# Shaping a nanobody for an archaeal Pcc1-like subunit

This site on the Pcc1-like subunit of the archaeal KEOPS complex poses a mixed chemical problem: a binder has to cover hydrophobic side chains while accommodating the charged arginines beside them. Every structure and effect described here was computed, not measured.

Target sequence: MKPESQLTFSFETHTEAAALGSVLRPEIKSDSRVKTMLEIKDSQLLLTINATDRNAFRSTVNSYARWIRLYEDIGGIE

Starting nanobody: QVQLVESGGGLVQAGGSLRLSCAASGITSSILNIGWYRQAPGKERELVAGILWVGGFTYYADSVKGRFTISRDNAKNTVYLQMNSLKPEDTAVYYCAADLDNDDDEEYWGQGTQVTVSS

Modelled complex:
């Protein structure tokens, strides 16, 4: 798959990273255009996004950004 | 109307550094994502780096990881790309692009700035 990129979210604690991870995991999608993998490593949450084209990649990244903004607005993260 | 203005491109020797700026104006809704892309002659435009406005989270193409750093000015709608350890293969026109948090799927692009890395 091309392009591929990895989003890295760094937190102070593993608990914070795991909390975001548990909320994001049901939203992780894989289809013919995009494969997304979520990992928690220490205090980091890593999203690896493999998309068939730039538009699929952009749409996926923006979807997670909107979701995280909503999560932040309800007091989920700082 | 939304405008993105790139600056900072130029000619630099291999191993050198440049800092690109992308200033966004005319913003009518929250910025969601600003990214840097590049296109060399005869090649497809490729992702370089990007930054999410929520939390300031960053992402990078593998080819530039560890050499390029994206950042933003918290007080402004401006994003920077610090390019270190430049290589001839980094030669390209560099574009910034912005996505806004609205119902519009439209992506906004700058005019591009040329970066040339000589050996």
């Amino acid at each position: 798959m091309k392009p591929e990129s990895q989003l890295t979210f760094s937190f102070e604690t593993h608990t914070e990273a795991a909390a975001l991870g548990s909320v994001l995991r049901p939203e992780i999608k894989s289809d013919s255009r995009v494969k997304t993998m979520l990992e928690i490593k220490d205090s980091q949450l890593l999203l690896t996004i493999n998309a068939t084209d730039r538009n699929a990649f952009r749409s996926t990244v923006n979807s997670y950004a909107r979701w995280i903004r909503l999560y932040e607005d309800i007091g989920g993260i700082e | 109307q939304v405008q993105l203005v790139e600056s900072g491109g130029g000619l630099v020797q291999a191993g050198g550094s440049l800092r690109l700026s992308c200033a966004a104006s005319g913003i009518t809704s929250s910025i969601l994502n600003i990214g840097w892309y590049r296109q060399a002659p005869g090649k497809e435009r490729e992702l370089v780096a990007g930054i999410l406005w929520v939390g300031g989270f960053t992402y990078y193409a593998d080819s530039v990881k560890g050499r390029f750093t994206i950042s933003r000015d918290n007080a402004k709608n401006t994003v920077y790309l610090q390019m270190n350890s430049l290589k001839p293969e980094d030669t390209a026109v560099y574009y910034c692009a912005a996505d806004l948090d609205n119902d519009d799927d439209e992506e906004y692009w700058g005019q591009g700035t040329q970066v040339t890395v000589s050996s």

Numbering runs sequentially along each chain, without an antibody scheme. The target's strand residues Leu7 and Phe9 lay beside a helical surface carrying Phe57, Val61, Ala65 and Ile68, along with Arg54, Arg58, Arg66 and Arg69. The nanobody initially covered the hydrophobic part mainly with CDR2 and met the arginines with acidic CDR3 residues. Each trial changed the running best, at first the starting design.

## Trial 1: Positions 33 and 58

Computed against the running best, glycine in place of Asn33 with phenylalanine in place of Thr58 was strongly negative for binding. The variant could not be placed reliably. In CDR1, Asn33 had hydrogen-bonded to the target's Asn62, which a glycine has no side chain to do, while Thr58 in CDR2 had only grazed the target's strand.

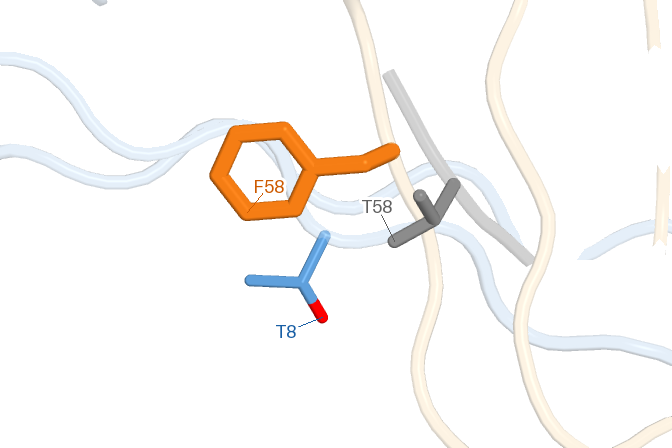
Phenylalanine in place of Thr58 near target Thr8, with the old side chain gray, the new one orange and target residues blue. These views use one predicted model apiece and draw its polar contacts as dashes; only those that persist from model to model count as bonds in the text.

## Trial 2: Position 59

With methionine in place of Tyr59, the running best was predicted to remain the better binder. This CDR2 tyrosine had rested against the target's Leu7, Phe57 and Val61, and no dependable pose emerged without it. Methionine is also hydrophobic, so this single change suggested that the patch needed something more specific.

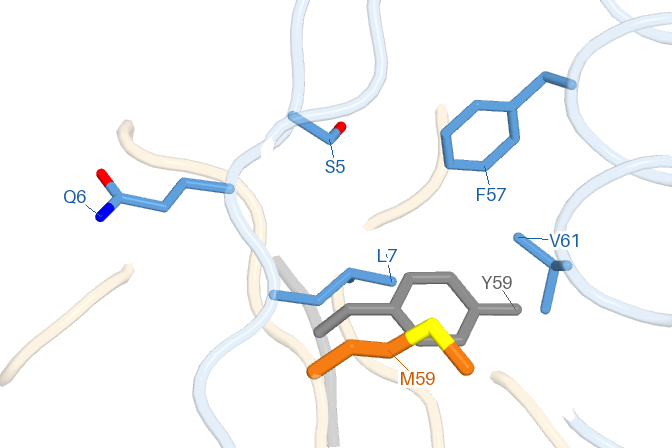
Methionine in place of Tyr59, with target Leu7, Phe57 and Val61.

## Trial 3: Positions 31 and 100

When arginine in place of Ile31 and threonine in place of Leu100 were introduced, predicted binding weakened sharply. The pose became uncertain, although Ile31 in CDR1 had made no consistent contact and Leu100 in CDR3 had only brushed the target's Arg66. Those contacts explained little, though added positive charge may have suited the arginine-rich surface poorly.

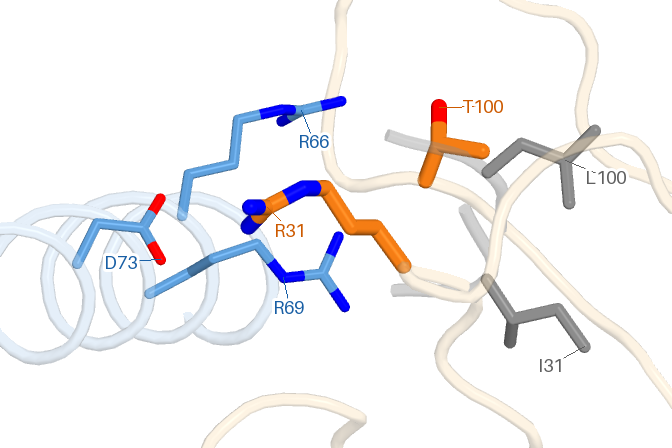
Arginine in place of Ile31 and threonine in place of Leu100, overlaid on the earlier pose near target Arg66, Arg69 and Asp73.

## Trial 4: Positions 32 and 53

Tryptophan in place of Leu32 with serine in place of Trp53 was computed to be negative for binding. Leu32 in CDR1 had fitted against the target's Asn62, Ala65 and Arg66, whereas Trp53 in CDR2 had no regular partner. The variant's placement was unreliable, perhaps because the bulky indole fitted badly against the helix.

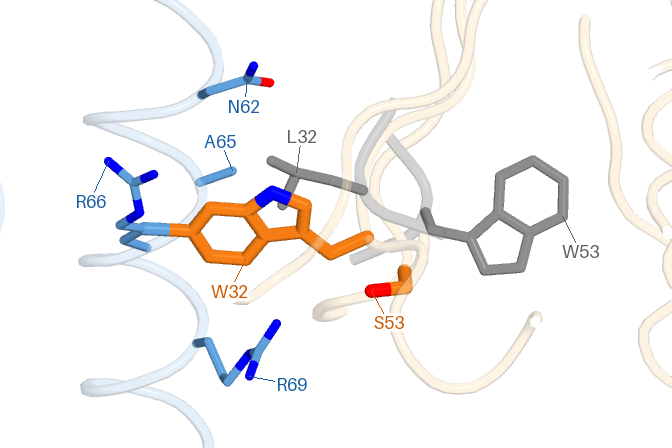
Tryptophan in place of Leu32 and serine in place of Trp53, with target Asn62, Ala65, Arg66 and Arg69.

## Trial 5: Positions 30 and 52

With leucine in place of Ser30 and tryptophan in place of Leu52, the running best stayed far ahead in predicted binding. Ser30 in CDR1 had just reached the target's Arg69, while Leu52 in CDR2 had bridged the target's Phe9 and Ala65. Crowding between strand and helix might explain why no clear pose formed.

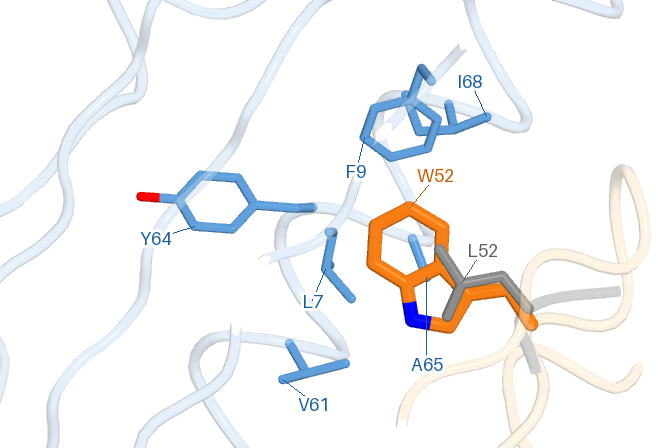
Tryptophan in place of Leu52, with target Leu7, Phe9, Val61 and Ala65.

## Trial 6: Positions 53 and 59

Introducing valine in place of Trp53 and phenylalanine in place of Tyr59 weakened modelled binding and left the pose in doubt. Phenylalanine kept the ring that had covered the target's Leu7, Phe57 and Val61, but lacked the hydroxyl. That group may have mattered, or Trp53 may have supported its loop without steadily touching the target.

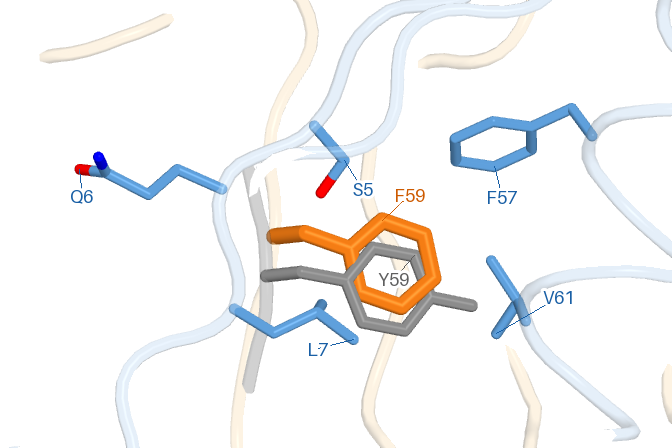
Phenylalanine in place of Tyr59, with target Ser5, Leu7, Phe57 and Val61.

## Trial 7: Positions 59 and 101

Lysine in place of Tyr59 with asparagine in place of Asp101 came out negative for predicted binding. Lysine put a charge where a ring had met hydrophobic residues, and neutral asparagine could not keep the salt bridges from CDR3 to the target's Arg66 and Arg69. With no trustworthy pose, their separate effects were unclear.

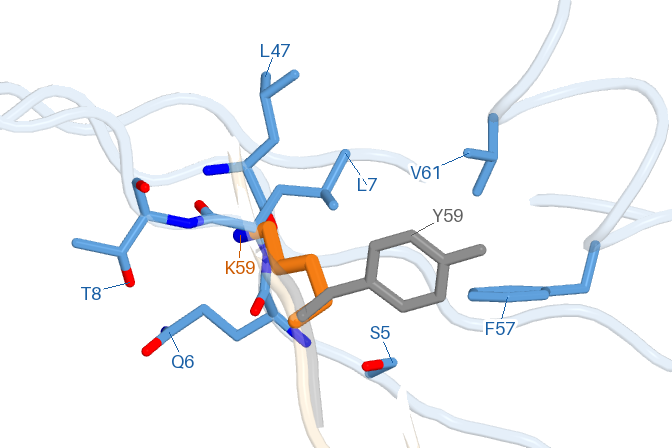
Lysine in place of Tyr59, overlaid on the earlier pose near target Leu7, Phe57 and Val61.

## Trial 8: Positions 33 and 53

With glutamine in place of Asn33 and phenylalanine in place of Trp53, the running best was outperformed in predicted binding. Glutamine kept the hydrogen bond to the target's Asn62 and also reached Val61, plausibly thanks to its extra methylene. Phe53 lightly touched the target's Arg69. Neither could be credited alone, and both were carried forward.

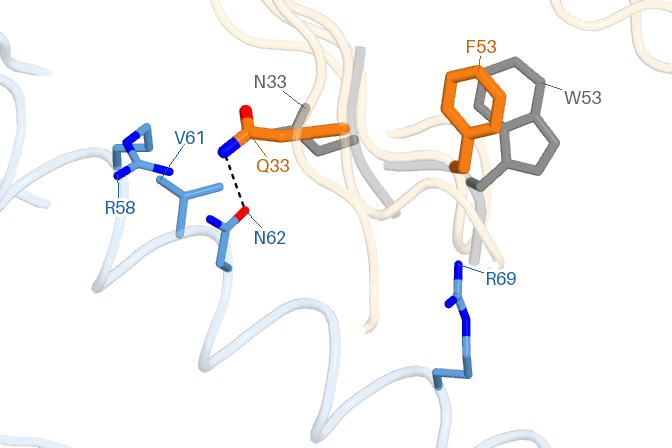
Glutamine in place of Asn33 and phenylalanine in place of Trp53, with target Val61, Asn62 and Arg69.

## Trial 9: Positions 102 and 105

When glutamate in place of Asn102 and histidine in place of Asp105 were introduced, predicted binding was essentially unchanged. Backbone hydrogen bonds linking these CDR3 positions to the target's Arg66 and Arg58, respectively, gave way to glancing contacts. Those bonds seemed dispensable, or their loss was offset. Neither change was kept.

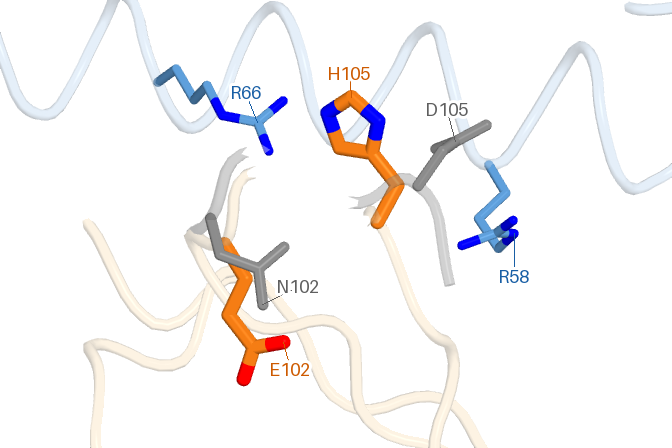
Glutamate in place of Asn102 and histidine in place of Asp105, with target Arg58 and Arg66.

## Trial 10: Positions 32 and 52

Tyrosine in place of Leu32 with glutamate in place of Leu52 was strongly negative for computed binding. Leu32 had lain against the target's Asn62 and Arg66, and Leu52 against Val61 and Ala65. The variant found no convincing pose, possibly because burying a carboxylate against nonpolar residues is costly, or because the ring was too large.

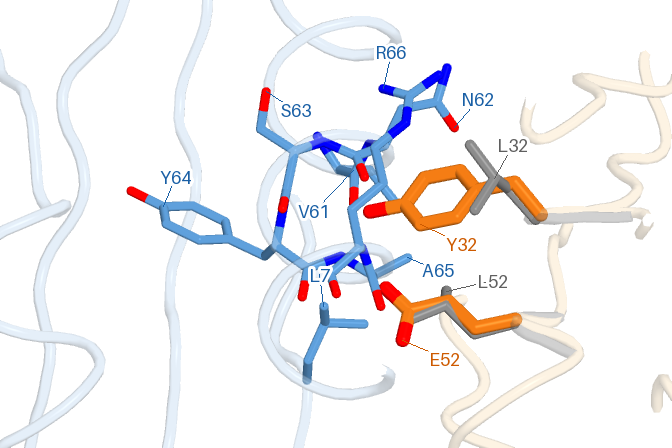
Tyrosine in place of Leu32 and glutamate in place of Leu52, overlaid on the earlier pose near target Val61, Asn62, Ala65 and Arg66.

## Trial 11: Positions 57 and 101

With glycine in place of the binder's Phe57 and glutamine in place of Asp101, the running best was far outperformed in predicted binding. The CDR2 phenylalanine had leaned on the target's Thr8 and Phe9. Glycine only skimmed that strand, but neighbouring Thr58 gained a backbone-to-backbone hydrogen bond with the target's Thr8, and Tyr59 gained contact with the target's Val61. Removing the ring may have let the backbones meet.

Gln101 replaced the salt bridges to the target's Arg66 and Arg69 with a hydrogen bond to Arg69, so a charge was evidently not essential there. Both changes were carried forward, their individual contributions unknown.

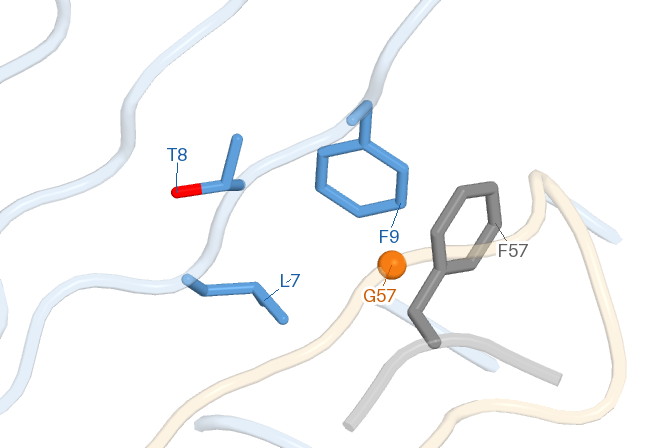
Glycine in place of the binder's Phe57, with target Leu7, Thr8 and Phe9.

## Trial 12: Positions 57 and 99

Introducing serine in place of Gly57 and valine in place of Asp99 greatly weakened predicted binding, leaving no reliable pose. Asp99 in CDR3 had contacted the target's Asn62 and formed a salt bridge with Arg58, which valine cannot do. Serine might also have disturbed the close approach to the target's strand.

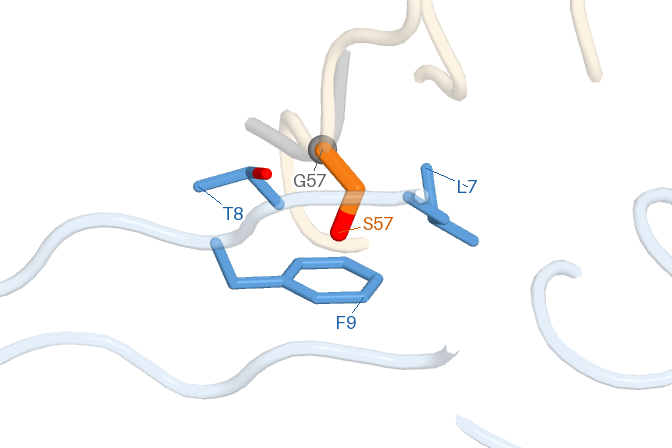
Serine in place of Gly57, overlaid on the earlier pose near target Leu7, Thr8 and Phe9.

## Trial 13: Positions 32 and 55

Methionine in place of Leu32 with lysine in place of Gly55 was computed to be strongly negative for binding. The binder shifted, and neither new residue held a consistent contact. Leu32's fit against the target's Asn62, Ala65 and Arg66 was lost. In CDR2, Gly55 had brushed the target's Phe9, Ile68 and Glu72, partly hydrophobic surroundings that may have disfavored lysine.

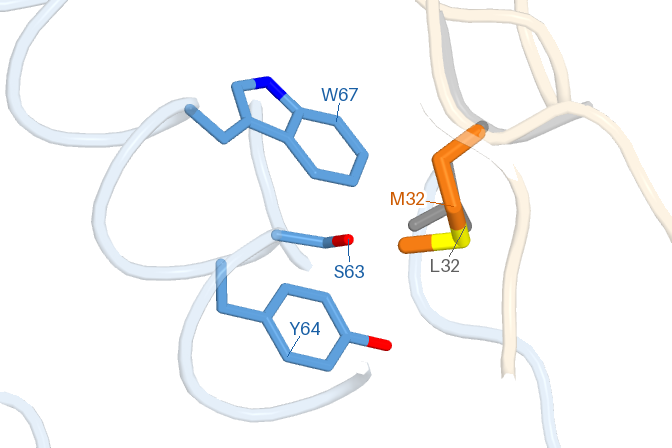
Methionine in place of Leu32, with the old binder overlaid on the new pose near target Ser63, Tyr64 and Trp67.

## Trial 14: Positions 59 and 99

With tryptophan in place of Tyr59 and tyrosine in place of Asp99, the running best remained much the better predicted binder. The variant could not be positioned with confidence. It had lost the acid that paired with the target's Arg58, and carried a larger ring where Tyr59 had met the target's Leu7, Phe57 and Val61. Either could have been responsible.

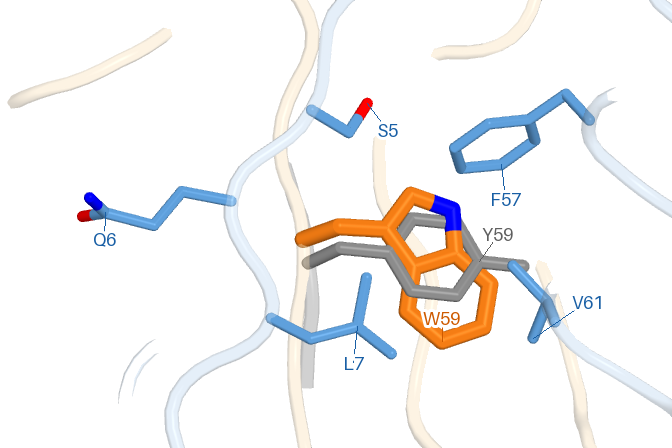
Tryptophan in place of Tyr59, with target Leu7, Phe57 and Val61.

## Trial 15: Positions 32 and 105

When arginine in place of Leu32 and asparagine in place of Asp105 were introduced, modelled binding fell steeply and the pose became unclear. Leu32 had sat against the target's Arg66, while Asp105 had by now only grazed Arg58. Adding a positive charge and removing a negative one plausibly suited these arginines badly.

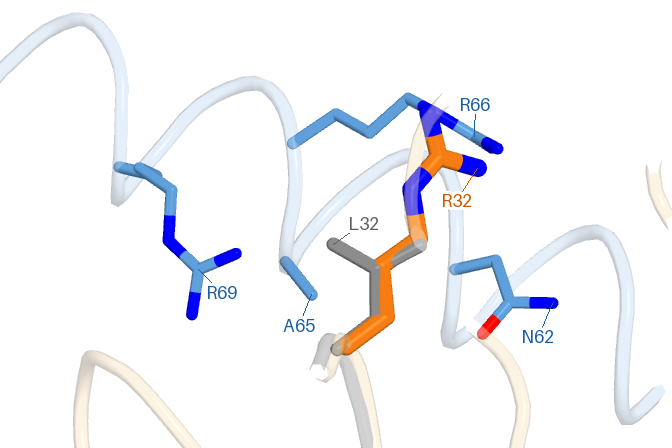
Arginine in place of Leu32, overlaid on the earlier pose near target Asn62, Ala65, Arg66 and Arg69.

## Trial 16: Positions 33 and 58

Leucine in place of both Gln33 and Thr58 was strongly negative for predicted binding. Leucine could not reproduce Gln33's hydrogen bond to the target's Asn62. Thr58 had bonded to the target's Thr8 through its backbone, so any harm there was probably indirect, but no dependable pose was available to show it.

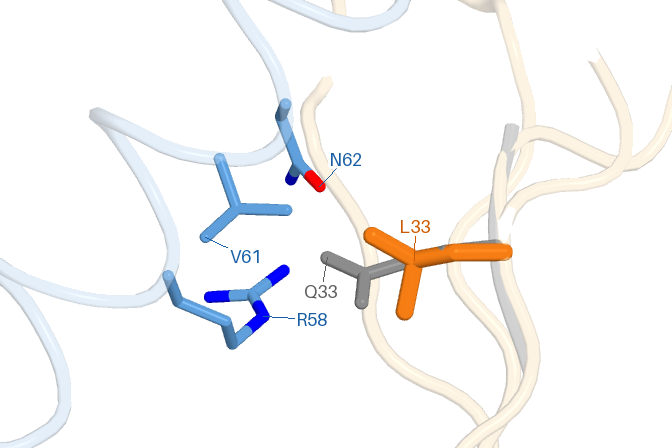
Leucine in place of Gln33, with target Arg58, Val61 and Asn62.

## Trial 17: Positions 53 and 59

With threonine in place of Phe53 and aspartate in place of Tyr59, the running best stayed far ahead in computed binding. Thr53 hydrogen-bonded to the target's Arg69, as did the binder's Ser29 through a backbone bond, and Asp59 bonded to the target's Ser5 and the backbone of Gln6.

However, position 59 no longer covered the target's Leu7, Phe57 and Val61. The binder's Leu52 also lost contact with Leu7 and Val61, and its Asp99 no longer rested on the target's Asn62. The new hydrogen bonds apparently could not repay the lost packing.

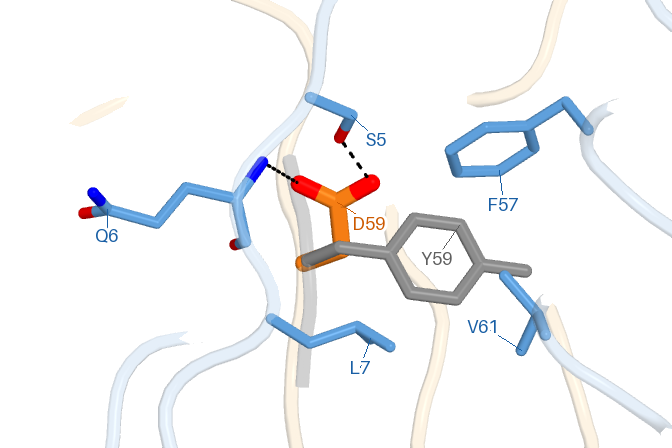
Aspartate in place of Tyr59, with target Ser5, Gln6, Leu7, Phe57 and Val61.

## Trial 18: Position 55

Introducing leucine in place of Gly55 improved predicted binding. Glycine had hardly reached the target's Phe9, Ile68 and Glu72, whereas leucine settled against Phe9, Phe11, Ile68 and Ile77. The binder's Leu100 also gained a backbone hydrogen bond with the target's Arg66. This single change probably worked by filling vacant hydrophobic space, and it was kept.

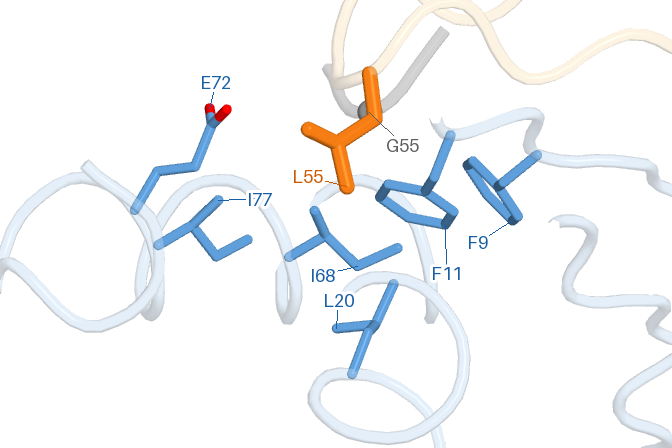
Leucine in place of Gly55, with target Phe9, Phe11, Ile68 and Ile77.

## What the target asked of a binder

The best design overall came from trial 18 and differed from the start by Gln33, Phe53, Leu55, Gly57 and Gln101. It was predicted to bind far better, with a confidently modelled interface.

Final nanobody: QVQLVESGGGLVQAGGSLRLSCAASGITSSILQIGWYRQAPGKERELVAGILFVLGGTYYADSVKGRFTISRDNAKNTVYLQMNSLKPEDTAVYYCAADLQNDDDEEYWGQGTQVTVSS

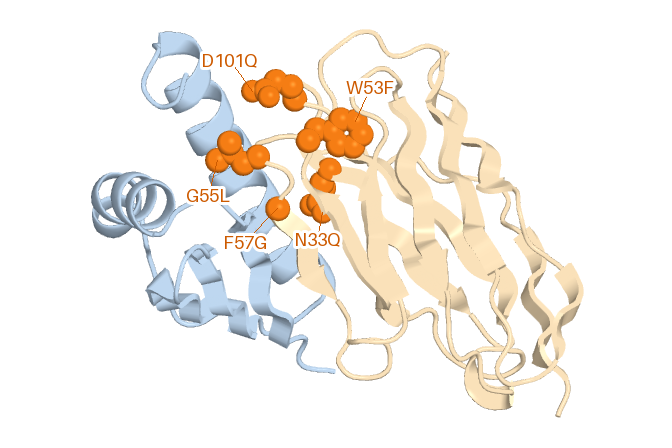
The final complex, with the target pale blue, the binder pale orange and side chains that differ from the start as orange spheres.

The predictions favored hydrophobic coverage from CDR2: the binder's Leu52 and Val54 along the target's helix, Leu55 in the patch around the target's Phe11 and Ile77, and Tyr59 over the target's Leu7, Phe57 and Val61. Single changes supported leucine over glycine at 55 and tyrosine over methionine at 59. The other preferences were inferred from paired changes or contacts.

Elsewhere on the binder, they favored compact Leu32 against the helix, an amide at 33 for the target's Asn62, and glycine at 57 beside the backbone bond to the target's strand. Acidic Asp99, Asp104 and Glu107 paired with the target's Arg58, Arg66 and Arg54, while neutral glutamine served at 101.

The predictions argued against larger or charged replacements for the binder's Leu32 and Leu52, replacing Tyr59 or Asp99, adding positive charge near the target's arginines, and trading hydrophobic packing for extra hydrogen bonds.